Variants of a minibinder against arsenate reductase

The target is arsenate reductase: MTDLTLYHNPRCSKSRGALELLEARGLTPTVVRYLETPLDAPQLRDLLAKLNISARQLLRSGEDEYKALNLADSSLSEAQLIDAMAAHPKLIERPILVAGERAVIGRPPEKILEILP

The starting binder is: SEKERLRREIRETFRGSPHAEELRRLAEEELPKLDDDARDLREFLEFLRSIRRKGRPSEADRRRVRRGLV

Predicted structure:
Amino acid sequence: MTDLTLYHNPRCSKSRGALELLEARGLTPTVVRYLETPLDAPQLRDLLAKLNISARQLLRSGEDEYKALNLADSSLSEAQLIDAMAAHPKLIERPILVAGERAVIGRPPEKILEILP
Amino acid sequence: SEKERLRREIRETFRGSPHAEELRRLAEEELPKLDDDARDLREFLEFLRSIRRKGRPSEADRRRVRRGLV
């Protein structure tokens, strides 16, 4: 039995769609509302490793905070981007499904099916 | 802002359309509560416009709209 964690924003349509897909399959993930219980830098590093992407690929570039913090600056380090996401969780792309050692961003929501047993 | 313009256009897509009253009501009541970004709102608006162009929503269309709104 694989433990499932969904990093969820109930106000995001894609995140709601991902949860519905899991529930339609009879699956009950652990739901983490990351805006209320923010990830710290070590947790973000672990998540990025499971996603197998860079911090820049996890950023929501359309957010006001992204612009205000000048995160488009390519000279910013991986650690600086991770710190920005820890301090400003709205910057984190969602939803994210974690299944054991693998993770995927559910955009479109159906991508979460790729890592289900 | 772009998000505000997109939200307004989404609300207007079904205004005056009696066969889509559920969709119009959901858009008017729930859209301000969403934390979707402009990219998601643009995708949603094009989906709604495609429904409007074909004349009436299918049950699959309604389900997708309900999933995409709060």

All structures and effects here are computer predictions, and none has been measured in a laboratory.

Q: Binder residues Glu28, in helix 2, and Phe44, in helix 3, make no steady contact with the target. What happens with arginine in place of Glu28 and methionine in place of Phe44?

A: The pair is predicted to improve binding, and this design becomes the parent, the basis for further changes. Neither new residue holds on to the target, though the binder's Gly68 gains a backbone hydrogen bond to the target's Arg16. The benefit may be indirect, and neither change can claim it alone.

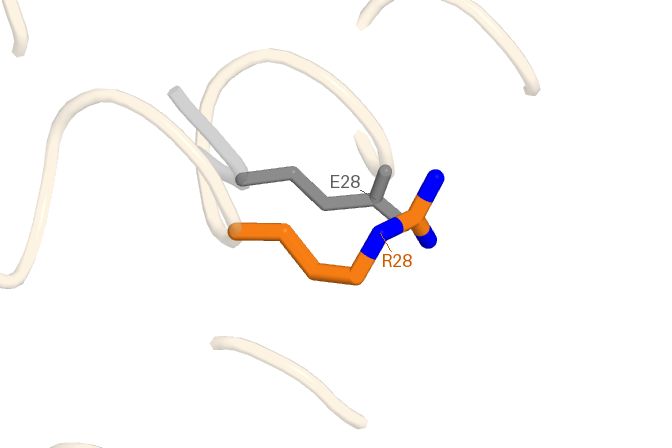
Arginine in place of Glu28, with the old side chain gray, the new one orange, and no target residue (otherwise blue) near enough to draw. Each close-up shows one of several predicted models, with close polar atoms joined by dashes; only those that persist from model to model count as bonds in the text.

Q: Lys33, in helix 2, makes a backbone hydrogen bond to the target's Arg11, while loop residue Asp36 rests against the target's Ser13, hydrogen bonding to its side chain and backbone. What about asparagine in place of Lys33 and tyrosine in place of Asp36?

A: Binding is predicted to weaken greatly, and the parent stays. The binder cannot be placed reliably, so its new contacts are unknown. Losing aspartate's hydrogen bonds is one plausible cause.

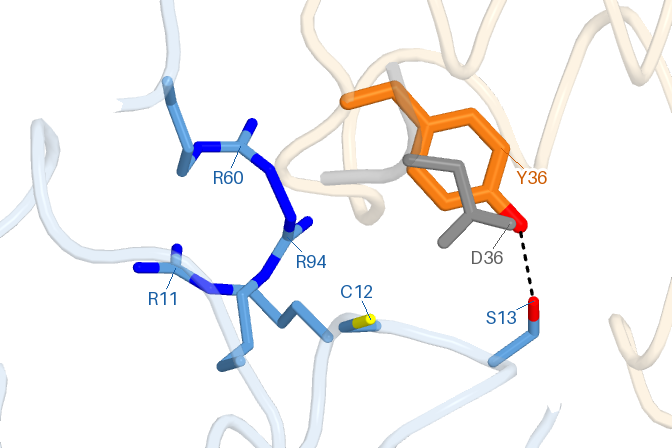
Tyrosine in place of Asp36, near target residues Arg11, Cys12 and Ser13.

Q: Glu43, in helix 3, forms a salt bridge with the target's Lys14, and Gly68, in helix 4, has its backbone bond to the target's Arg16. How does a design fare with glutamine in place of Glu43 and tryptophan in place of Gly68?

A: It is predicted to strengthen binding greatly and becomes the parent. Gln43 hydrogen bonds to Lys14, Trp68 keeps the backbone bond, and the binder's Val70 adds another to Arg16. The binder's Lys3 also pairs with the target's Glu63. Tryptophan may steady the binder's tail, though either change could contribute.

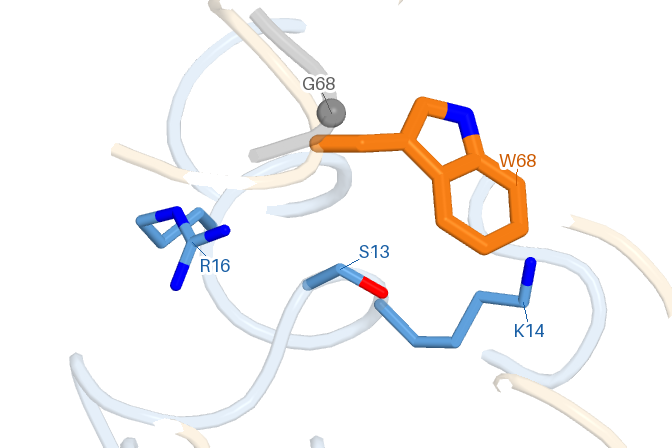
Tryptophan in place of Gly68, near target residues Ser13, Lys14 and Arg16.

Q: Met44 has no lasting target contact, and Trp68 bonds through its backbone to the target's Arg16. What follows from phenylalanine in place of Met44 and glycine in place of Trp68?

A: Restoring these starting residues is predicted to be very harmful. Phe44 still lacks a partner, and Gly68 only grazes the target's Ser13 and Arg16, perhaps because flexible glycine loosens the helix end.

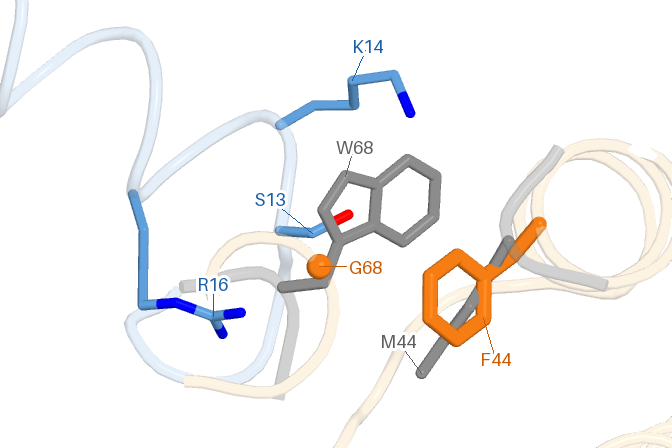
Glycine in place of Trp68 and phenylalanine in place of Met44, with target residues Ser13, Lys14 and Arg16.

Q: Asp40, in helix 3, lies against the target's Lys14 and pairs with its Arg107. Trp68 bonds to the target's Arg16. What about glutamate in place of Asp40 and tyrosine in place of Trp68?

A: Together they are predicted to impair binding severely. Tyr68 keeps the backbone bond. Glu40 forms salt bridges with the target's Arg60 and Arg107 but nears its negative Glu93. That repulsion or the smaller ring at 68 may be responsible.

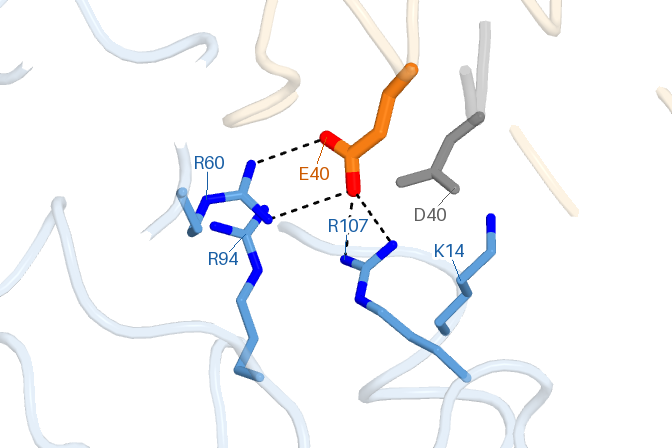
Glutamate in place of Asp40, among target residues Lys14, Arg60, Arg94 and Arg107.

Q: Asp36 hydrogen bonds twice to the target's Ser13. What does isoleucine in place of Asp36 do?

A: The change is predicted to be very harmful, and no dependable model of the complex emerges. Isoleucine's side chain cannot accept hydrogen bonds, which probably costs the loop its hold on Ser13.

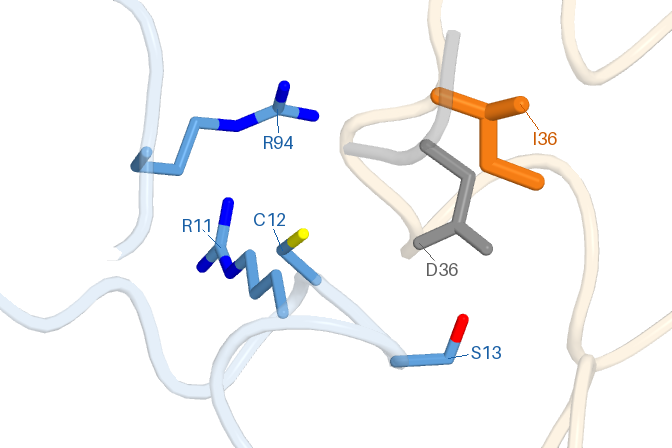
Isoleucine in place of Asp36, beside target residues Cys12 and Ser13.

Q: And with those same bonds to the target's Ser13 in the parent, what of tyrosine in place of Asp36 alone?

A: Predicted binding weakens sharply, with the binder's position again uncertain, so this change does harm even without Asn33. Tyrosine can hydrogen bond, but its bulky, neutral ring seems a poor substitute for a compact carboxylate.

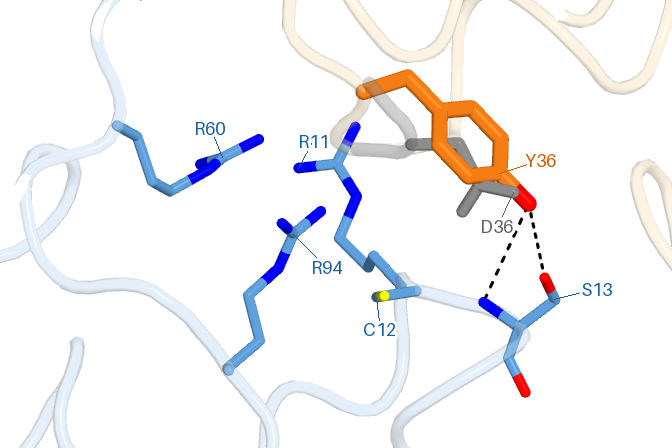
Tyrosine in place of Asp36, with target residues Ser13, Arg60 and Arg94.

Q: Trp68 reaches the target's Arg16 through a backbone bond. What comes of glycine in place of Trp68 by itself?

A: This is predicted to impair binding greatly, even with Met44 retained. Gly68 merely brushes the target's Ser13 and Arg16. A side chain can apparently matter by keeping the backbone positioned to bond.

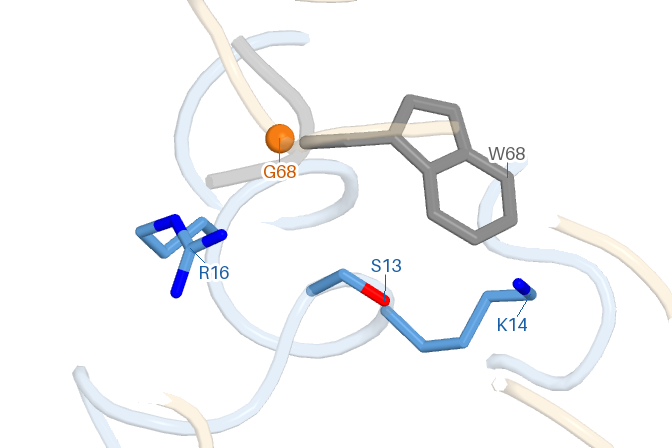
Glycine in place of Trp68, near target residues Ser13 and Arg16.

Q: Loop residue Asp35 hydrogen bonds to the target's Asn9, makes backbone bonds with its Arg11 and Arg94, and pairs with its Arg60, though close to its negative Glu63. What about alanine in place of Asp35?

A: Alanine is predicted to be very harmful, leaving no trustworthy placement. Although backbone bonds remain chemically possible, the carboxylate probably anchors the whole network.

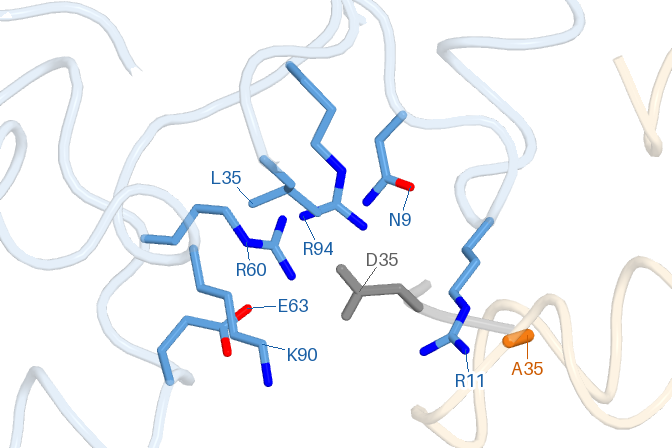
Alanine in place of Asp35, among target residues Asn9, Arg11, Arg60 and Arg94.

Q: Asp35 holds that network, and Asp40 meets the target's Lys14 and Arg107. What happens with tyrosine in place of each?

A: Binding is predicted to weaken drastically, and the arrangement of the complex is unresolved. The likely trouble is trading two small acids for large rings against a positive surface.

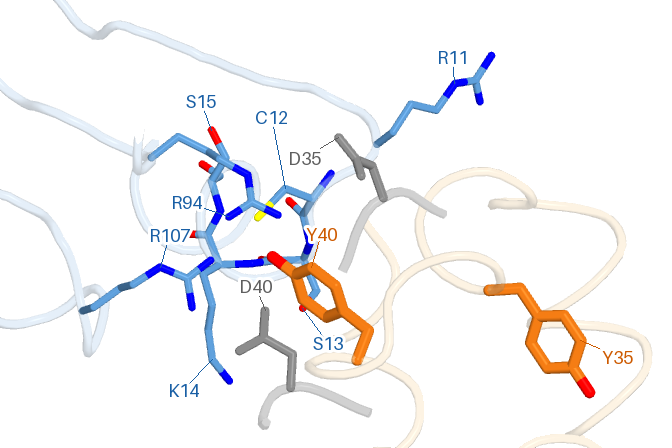
Tyrosines in place of Asp35 and Asp40, laid onto the parent's pose, with target residues Arg11, Lys14, Arg94 and Arg107.

Q: Asp40 pairs with the target's Arg107, and the binder's terminal Val70 makes a backbone bond to the target's Arg16. How about tryptophan in place of Asp40 and glutamate in place of Val70?

A: The combination is predicted to be very harmful, and its contacts cannot be read with confidence. Losing the salt bridge at 40 is a reasonable suspect, but Glu70 may share the blame.

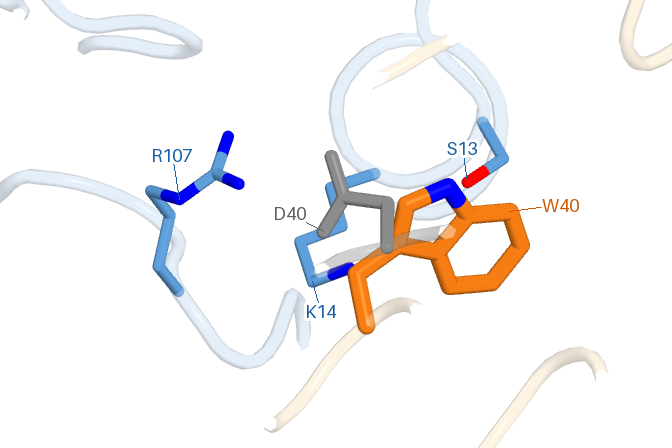
Tryptophan in place of Asp40, near target residues Ser13, Lys14 and Arg107.

Q: Arg39, in helix 3, forms a salt bridge with the target's Glu93 while lying against its similarly charged Arg107. What does serine in place of Arg39 do?

A: It is predicted to weaken binding. Ser39 has no steady target contact, and the binder's Lys3 and Asp35 each lose a salt bridge. Arginine's reach seems to outweigh the nearby repulsion.

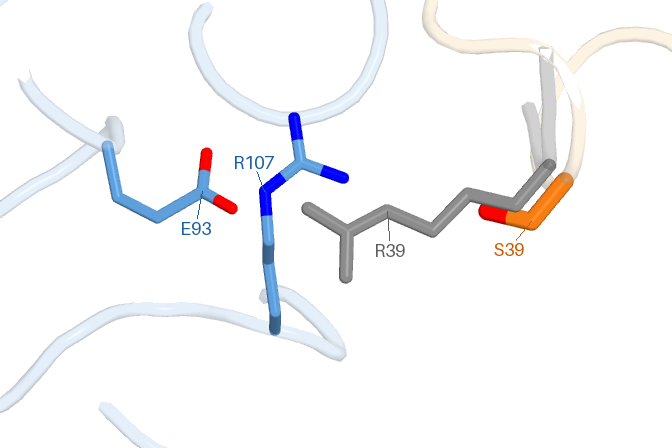
Serine in place of Arg39, with target residues Glu93 and Arg107.

Q: Loop residue Leu34 only skims the target's Arg11 and Arg16. What about glutamine in place of Leu34?

A: The change is predicted to impair binding greatly. Gln34 gains a hydrogen bond to Arg16, while the binder's Val70 loses its own. Glutamine may compete with the tail, or leucine may help shape the loop.

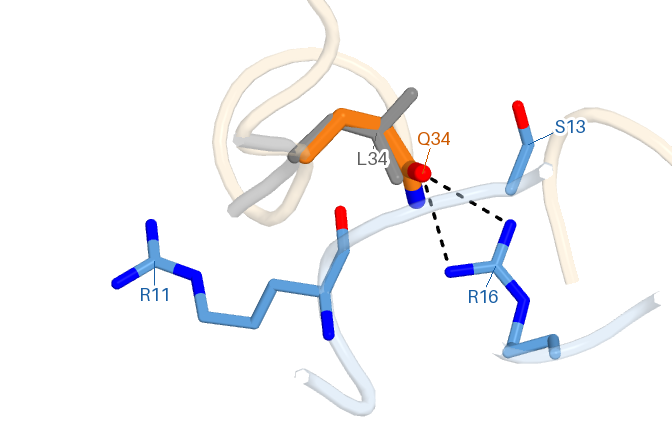
Glutamine in place of Leu34, near target residues Arg11, Ser13 and Arg16.

Q: Asp35 and Asp36 together engage the target's Asn9, Arg11, Ser13, Arg60 and Arg94. What happens with serine in place of both?

A: This is predicted to be very harmful, and the binder finds no reliable position. Being small and polar appears insufficient without aspartate's charge and reach.

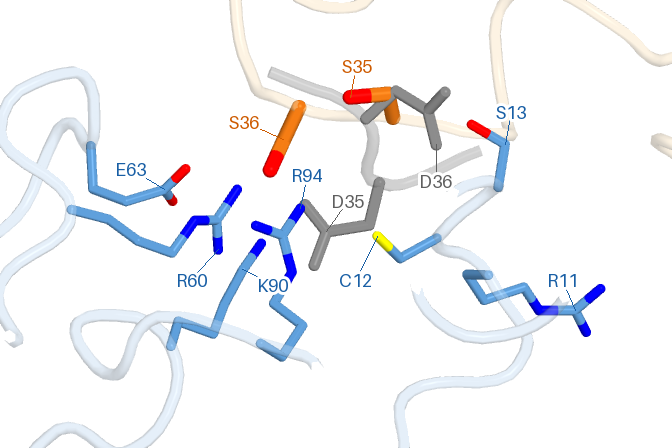
Serines in place of Asp35 and Asp36, laid onto the parent's pose, with target residues Arg11, Ser13, Arg60 and Arg94.

Q: Asp36 bonds to the target's Ser13, and Val70 to its Arg16. What follows from serine in place of Asp36 and isoleucine in place of Val70?

A: Binding is predicted to be much weaker. Ser36 makes no steady contact, and Ile70 scarcely reaches Arg16. Either could contribute, but the result fits a preference for aspartate at 36.

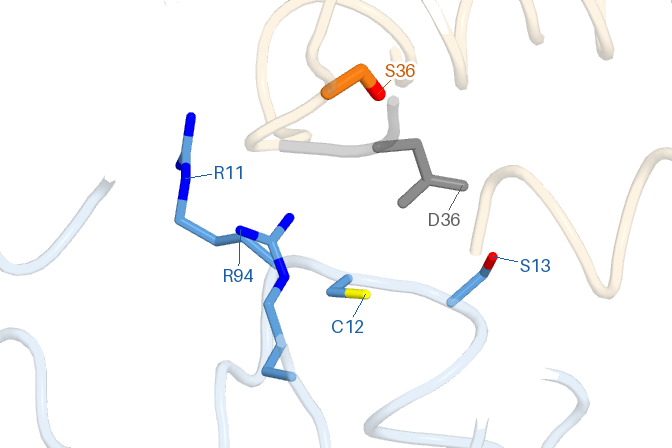
Serine in place of Asp36, beside target residues Arg11, Cys12 and Ser13.

Q: The binder's Ser17 sits in a loop with no steady target contact. What does isoleucine in place of Ser17 do?

A: It is predicted to be helpful, and this design becomes the parent. Ile17 has no steady contact either, while Arg39 loses its hold on the target's Glu93 and Arg107, and Gln43 its bond to the target's Lys14. The contacts do not explain the gain.

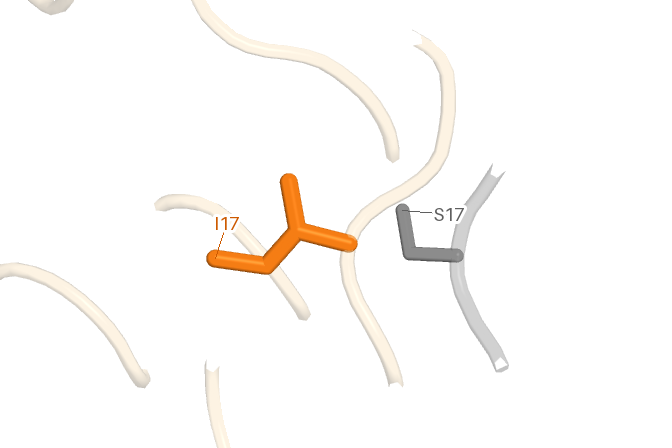
Isoleucine in place of Ser17, with no target residue near enough to draw.

Q: Ala27, in helix 2, has no regular partner on the target. What about isoleucine in place of Ala27?

A: The change is predicted to be harmless, leaving binding about the same, and is not carried forward. Ile27 also stays out of the interface, which may explain the indifference.

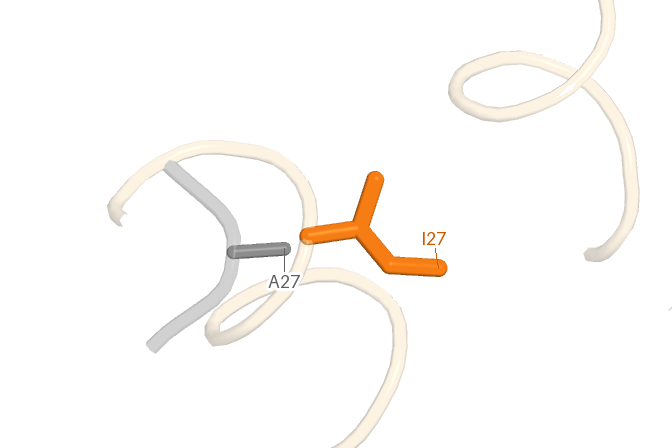
Isoleucine in place of Ala27, with no target residue close enough to show.

Q: Gln43 now only grazes the target's Lys14, and Trp68 still bonds to its Arg16. What happens with tyrosine in place of both Gln43 and Trp68?

A: The pair is predicted to impair binding, so the parent stays. Tyr43 has no steady contact, and Tyr68 preserves the backbone bond. Tryptophan may support the tail better, but tyrosine at 68 is never tested alone.

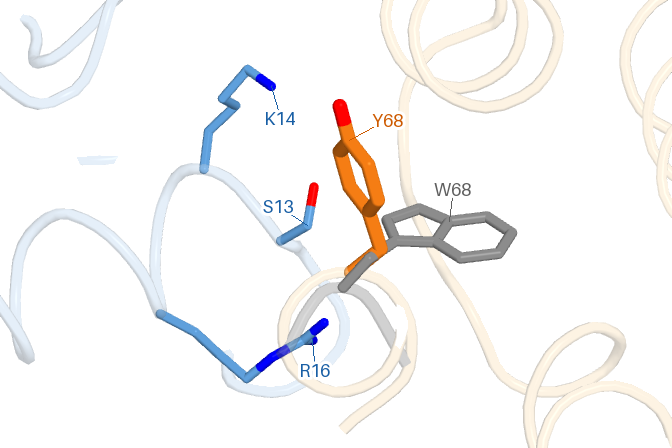
Tyrosine in place of Trp68, near target residues Ser13, Lys14 and Arg16.

The best design overall carries Ile17, Arg28, Gln43, Met44 and Trp68, and is predicted to bind far better than the start: SEKERLRREIRETFRGIPHAEELRRLAREELPKLDDDARDLRQMLEFLRSIRRKGRPSEADRRRVRRWLV

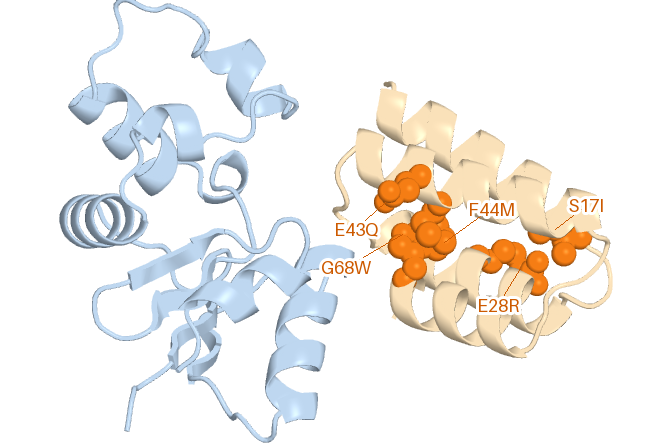
The final complex, with the target pale blue, the binder pale orange, and side chains that differ from the start as orange spheres.

The predictions favor a binder that brings compact acids to this largely positive site. Asp35 engages the target's Asn9, Arg11, Arg60 and Arg94, Asp36 its Ser13, and Asp40 its Lys14 and Arg107. Asp37, never varied, pairs with the target's Arg60, Arg94 and Arg107. A second anchor comes from backbone bonds of the binder's Arg67, Trp68 and Val70 to the target's Arg16, with tryptophan the favored residue at 68.

They also favor keeping Leu34 and Arg39, and isoleucine at 17, outside the interface. They argue against glycine at 68, glutamine at 34, serine at 39, and neutral replacements for Asp35 or Asp36. Replacing Asp40 looks unfavorable too, though it is only ever changed alongside another residue.